# Reading an antibody interface with ribosome hibernation promoting factor

The starting design is an antibody Fv whose heavy chain (HC) and light chain (LC) lie across the helices of ribosome hibernation promoting factor from Klebsiella oxytoca. Nothing here is measured: structures and outcomes alike come from a model.

Target sequence: MQLNITGHNVEITPAMRDFVTAKFSKLEQFFDRINQVYIVLKVEKVTQIADANLHVNGGEIHASAEGQDMYAAIDGLIDKLARQLTKHKDKLKQH

Starting design: VH: QVQLVQSGAEVKKPGSSVKVSCKASGGTFSFSFIHWVRQAPGQGLEWIGRIFPVSGYTNYNQKFKGRATITADKSTSTAYMELSSLRSEDTAVYYCAREIGTKDSLNHYWGQGTLVTVSS VL: QIQLTQSPSSLSASVGDRVTITCSASSSVAFLYWYQQKPGKAPKAWIYYGTNLQSGVPSRFSGSGSGTDYTLTISSLQPEDFATYYCQQDFSSSGTFGGGTKVEIK

Predicted structure:
Amino acid sequence: MQLNITGHNVEITPAMRDFVTAKFSKLEQFFDRINQVYIVLKVEKVTQIADANLHVNGGEIHASAEGQDMYAAIDGLIDKLARQLTKHKDKLKQH
Amino acid sequence: QVQLVQSGAEVKKPGSSVKVSCKASGGTFSFSFIHWVRQAPGQGLEWIGRIFPVSGYTNYNQKFKGRATITADKSTSTAYMELSSLRSEDTAVYYCAREIGTKDSLNHYWGQGTLVTVSS
Amino acid sequence: QIQLTQSPSSLSASVGDRVTITCSASSSVAFLYWYQQKPGKAPKAWIYYGTNLQSGVPSRFSGSGSGTDYTLTISSLQPEDFATYYCQQDFSSSGTFGGGTKVEIK
């Protein structure tokens, strides 16, 4: 899995990069066919936004989440991606 | 290979606070979460909260929000859970658990537990 | 907050029996774990992500399910399997444990 992190109006700190890495490693353990991840971390006033596109076998998965804390936004993003990956995984099992 | 060693048993009076420590061997706090879980005598497991030690980001069970404080010291690879305003129903064994994932597996490693007894 | 309901709360079984334990979530979860706990000991990680056995867990154990309904099965119960089993979800930023299922000697 290749992980690409971009910041818009936010500095990507080492701690923030480590958190993203840990959360997506957990997601890769859950679904092992993630090829590339493109994550954008954005700050708009008081709102923190985490946006990701995943290139997986059989397609692409996109999600976005907000929080007042970037770590909370990333947590929410992972939950949304996990739900979408669960649906994708179930479709693969039916074949 | 991963060891979590917790501080010793404590006896506390109602209204006081307790701070339990959890030291991880190997210094591998990166990419891991530390959870705190308790178990009252004869009861099930109850999640208190977690911390991502590198950033200090925490999440709490709403039941304990305002009484529990979870912290970590990266330089000593030690996590702490402090519980304030103790009551007799806080008597329990308190566990720390380290969540570690690799590409091929996800593991949870538990400390030995710390008995906290609250009595007058 | 997601609630986990384990069933049964306890059961009595003989060595060699097939044992089935269920865990039902109030809403869909992805990250479901099983733990084994013996009296006076810390819980041990047993199954992760619903179906994956932790290293060292005997092959007589299996996990199944997804979404809201998960099952732990012991195909042929052994003396060392008498314990309490807990499910746990770690979805979002909160963790929740099931109430536990105590497996006792008949």

Numbering is sequential along each chain, and residues without an HC or LC label belong to the target. HC F33, HC F52 and HC Y57 gather around F19, while HC R50 pairs with D75. HC E99 and LC D90 both form salt bridges with K26. The light chain also covers F30 and reaches D79 and R83.

Each round is compared with the reference, the best design so far.

## 1. HC 31, HC 52 and LC 91

HC F31 touches D18, HC F52 touches D18, F19 and A22, and LC F91 lies against D79 and R83. What follows from HC F to S at position 31, HC F to Y at position 52 and LC F to L at position 91?

Prediction: Modelled affinity is about unchanged, and the reference stays. The serine has no stable contact, the tyrosine meets F19 and Y71, and the leucine keeps only D79. The new packing may offset the losses.

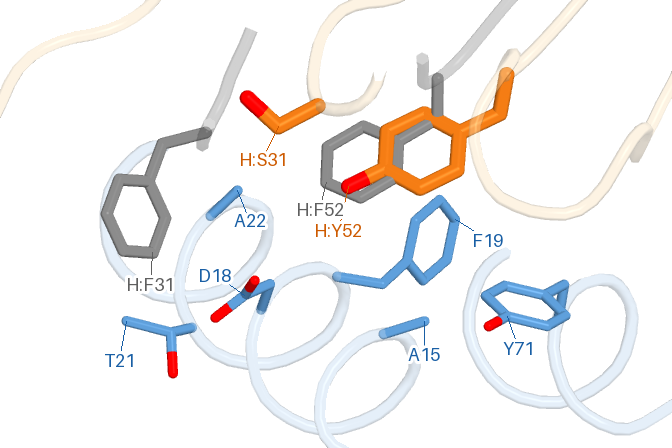
HC F to Y at position 52 and F to S at position 31 near D18, F19 and Y71, with old side chains gray, new ones orange and target residues blue. Only one of the repeated predictions is pictured each time, with dashes for its possible hydrogen bonds; the text follows the consensus of the predictions, so the two can differ.

## 2. HC 54, HC 105 and LC 91

HC V54 rests on A15, HC S105 makes a backbone hydrogen bond to Q29, and LC F91 covers D79 and R83. How does the design fare with HC V to Y at position 54, HC S to T at position 105 and LC F to G at position 91?

Prediction: It scores below the reference. The tyrosine adds P14 and the threonine keeps the backbone bond, but glycine only grazes D79. HC E99 also loses its salt bridge to K26, and these losses plausibly outweigh the added surface.

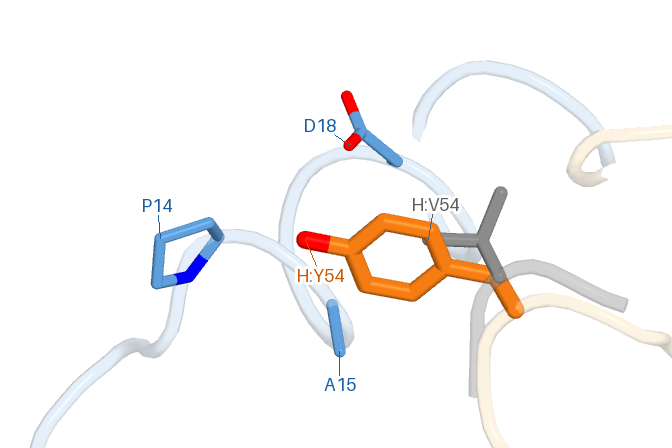
HC V to Y at position 54, beside P14, A15 and D18.

## 3. LC 91

What does LC F to L at position 91 do alone, replacing the ring that lies on D79 and R83?

Prediction: The variant is expected to be a weaker binder. Leucine scarcely reaches either residue, suggesting that the broad ring spans their side chains better in this setting.

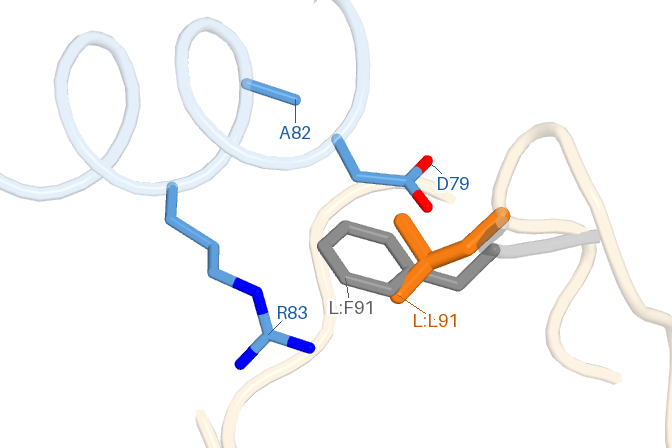
LC F to L at position 91, facing D79, A82 and R83.

## 4. HC 31

HC F31 leans on D18. What happens when HC F to Y at position 31 adds a hydroxyl?

Prediction: Computed affinity decreases. Tyrosine keeps the packing and hydrogen-bonds to D18, so its own contacts do not explain the result. Elsewhere, HC R50 now sits near the similarly charged K26, a possible cost.

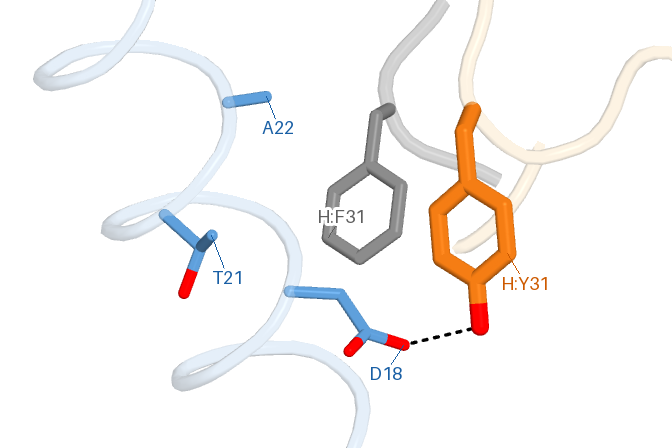
HC F to Y at position 31, with D18, T21 and A22.

## 5. HC 31, HC 101 and HC 104

HC F31 contacts D18, HC G101 has no stable partner, and HC D104 brushes Q29. What comes of three HC substitutions: F to T at position 31, G to I at position 101 and D to T at position 104?

Prediction: By the model, this design is more likely to bind, and it becomes the reference. HC T31 still meets D18, HC T104 remains marginal, and HC I101 packs against K26. Covering the lysine's hydrocarbon stem may help, though no substitution is tested separately.

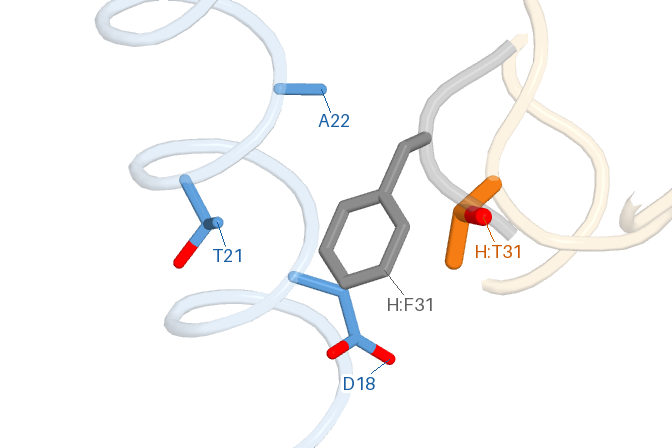
HC F to T at position 31, with D18, T21 and A22.

## 6. HC 33 and LC 91

HC F33 lies against F19 and K23, and LC F91 now touches A82 as well as D79 and R83. What is the effect of HC F to E at position 33 with LC F to G at position 91?

Prediction: The computed effect is strongly negative. Glutamate forms a salt bridge with K23 but gives up F19, and glycine hardly reaches D79. An added charge pair probably cannot repay the removal of both rings.

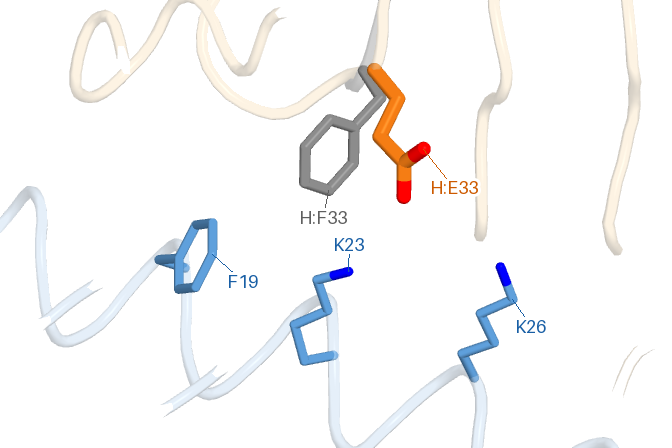
HC F to E at position 33, near F19, K23 and K26.

## 7. HC 54 and LC 91

HC V54 sits on A15, and LC F91 on D79, A82 and R83. Where does HC V to E at position 54, together with LC F to L at position 91, leave the design?

Prediction: It is less likely to bind, by the model. Leucine retains only D79, while glutamate touches A15 and D18. Repulsion from D18 may add to the cost of the lost ring.

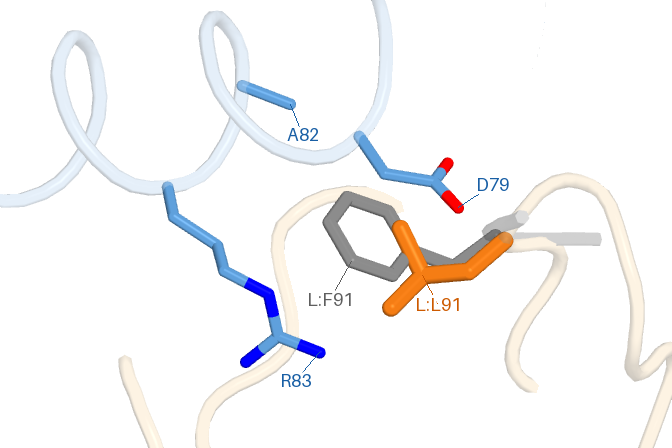
LC F to L at position 91, beside D79, A82 and R83.

## 8. HC 105 and LC 91

In this reference HC S105 only skims Q29, while LC F91 spans D79, A82 and R83. What about HC S to E at position 105 with LC F to L at position 91?

Prediction: The pair scores about level with the reference and is not kept. Leucine again holds only D79, but HC E105 and HC L106 make backbone hydrogen bonds to Q29, which may compensate.

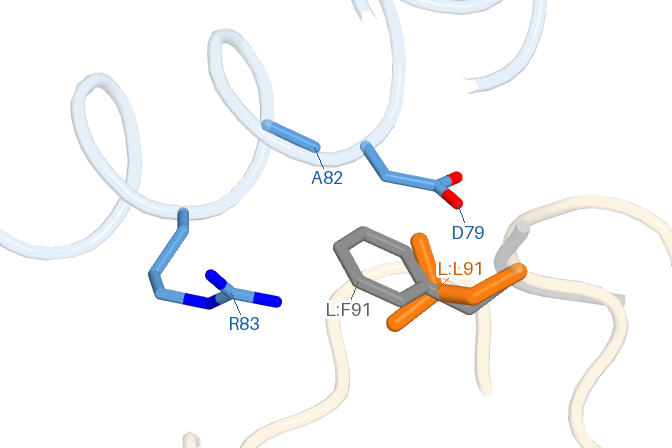
LC F to L at position 91, shown with D79, A82 and R83.

## 9. HC 59

HC N59 is just within reach of D75. How does HC N to R at position 59 change matters?

Prediction: Expected affinity is much the same, so the reference stands. Arginine forms a salt bridge with D75, perhaps adding little because HC R50 already pairs with that acid.

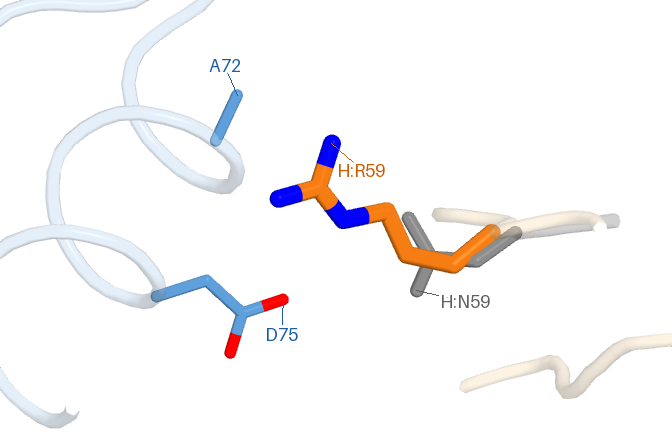
HC N to R at position 59, near A72 and D75.

## 10. HC 54 and LC 91

HC V54 contacts A15, and LC F91 contacts D79, A82 and R83. What results from HC V to G at position 54 with LC F to L at position 91?

Prediction: Modelled affinity increases, and both substitutions enter the reference. Glycine nearly leaves A15 and leucine keeps only D79, so local contacts do not explain the gain. Elsewhere, HC L106 meets K26 and LC S92 meets D75. Since leucine alone scores lower in round 3, glycine may be letting the loops settle differently.

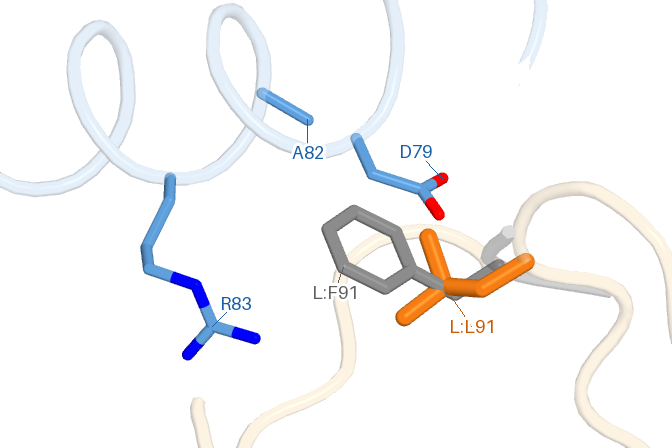
LC F to L at position 91, opposite D79, A82 and R83.

## 11. HC 57, HC 102 and LC 49

HC Y57 packs against F19, Y71, A72 and D75, hydrogen-bonding to the last. HC T102 makes a backbone bond to Q29, and LC Y49 bonds to Q29 while covering it, K26 and F30. What follows from HC Y to M at position 57, HC T to H at position 102 and LC Y to W at position 49?

Prediction: The design scores far below the reference. Methionine keeps only Y71 and A72, histidine moves to A22, and tryptophan preserves the packing. All those hydrogen bonds vanish, as does the HC E99 salt bridge to K26, so the cost is probably shared.

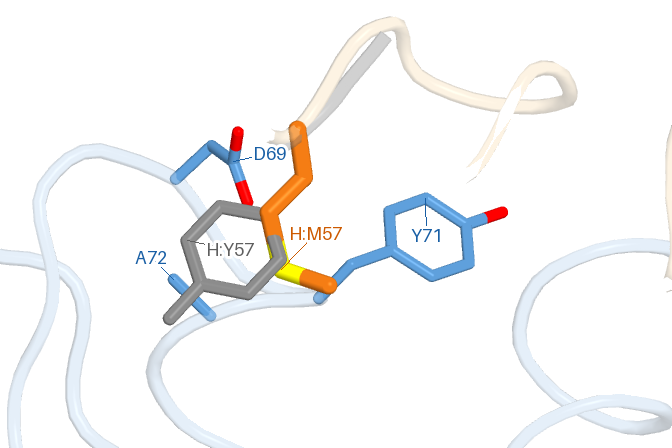
HC Y to M at position 57 near D69, Y71 and A72, with the old binder laid onto the new pose.

## 12. HC 106

HC L106 rests against K26. What does HC L to T at position 106 do?

Prediction: The computed effect is positive, and this design becomes the reference. Threonine hydrogen-bonds to Q29 through both backbone and side chain, while LC Y49 gives up its own bond there. A small polar residue seems well suited to the glutamine's amide.

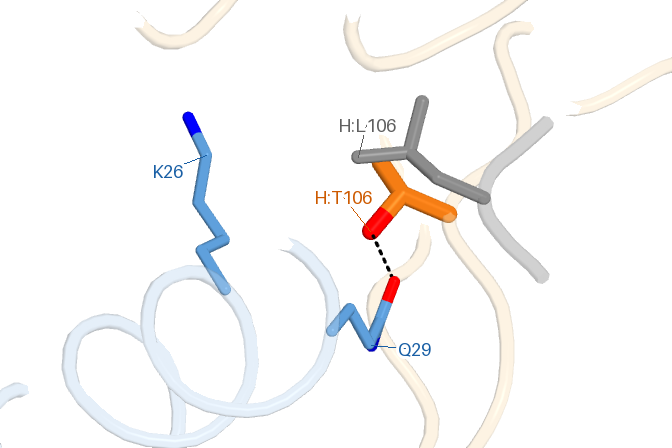
HC L to T at position 106, with K26 and Q29.

## 13. HC 57, LC 91 and LC 92

HC Y57 spans F19, Y71, A72 and D75, LC L91 touches D79, and LC S92 touches D75 and bonds to D79. How do HC Y to S at position 57, LC L to F at position 91 and LC S to T at position 92 add up?

Prediction: A weaker binder is expected. Phenylalanine regains R83, but serine keeps only Y71, and threonine loses the backbone bond to D79. The missing tyrosine is a likely contributor.

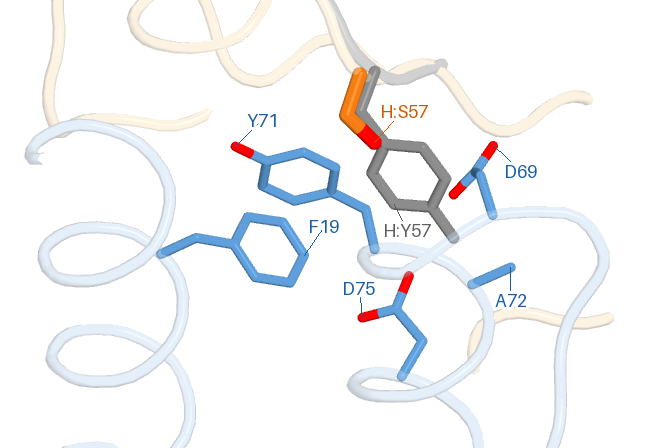
HC Y to S at position 57, among F19, Y71, A72 and D75.

## 14. HC 57, HC 101 and LC 93

HC Y57 bonds to D75 beside F19, Y71 and A72, HC I101 covers A22 and K26, and LC S93 has no stable contact. What of HC Y to W at position 57, HC I to D at position 101 and LC S to K at position 93?

Prediction: Computed affinity decreases sharply. Tryptophan trades D75 for a hydrogen bond to D69, aspartate only grazes K26 and Q29, and lysine finds no partner. Losing the D75 bond and the isoleucine's packing may both matter.

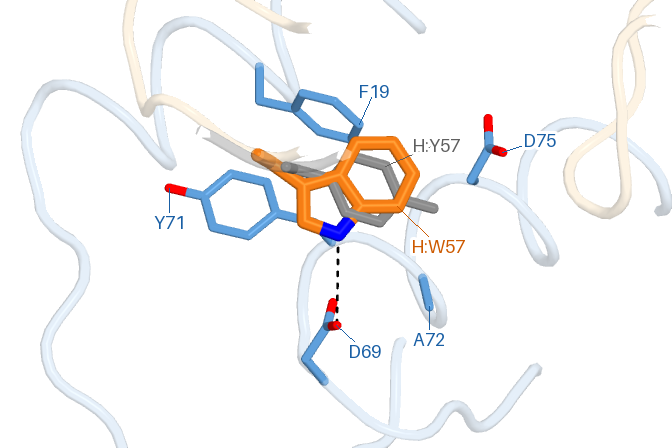
HC Y to W at position 57, among F19, D69, Y71 and D75.

## What the target wants

The best design is that of round 12, which scores far above the start and has a confidently predicted interface. It carries HC T31, HC G54, HC I101, HC T104, HC T106 and LC L91.

Final design: VH: QVQLVQSGAEVKKPGSSVKVSCKASGGTFSTSFIHWVRQAPGQGLEWIGRIFPGSGYTNYNQKFKGRATITADKSTSTAYMELSSLRSEDTAVYYCAREIITKTSTNHYWGQGTLVTVSS VL: QIQLTQSPSSLSASVGDRVTITCSASSSVAFLYWYQQKPGKAPKAWIYYGTNLQSGVPSRFSGSGSGTDYTLTISSLQPEDFATYYCQQDLSSSGTFGGGTKVEIK

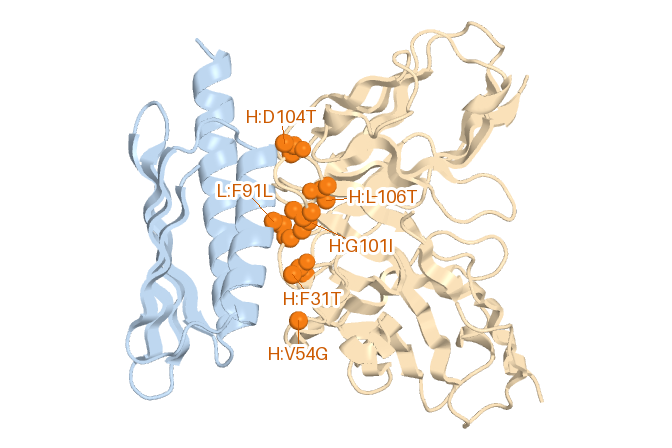
The final complex, with the target pale blue, the binder pale orange and side chains that differ from the start as orange spheres.

The predictions favor aromatic rings at HC 33 and HC 57 around F19, with tyrosine at HC 57 also bonding to D75. They favor acids at HC 99 and LC 90 for the charge of K26, nonpolar cover from HC 101, and a small hydrogen-bonding side chain at HC 106 for Q29. Of these, only HC 106 is tested alone. Rings at LC 31 and LC 49 cover F30 in the best design, and serine at LC 92 holds D79.

At LC 91, phenylalanine is preferred in the direct comparison, though leucine does well alongside HC G54. The predictions disfavor designs with glycine at LC 91, a replacement for HC Y57, or an acid at HC 33, HC 54 or HC 101, each seen only in combination with other substitutions.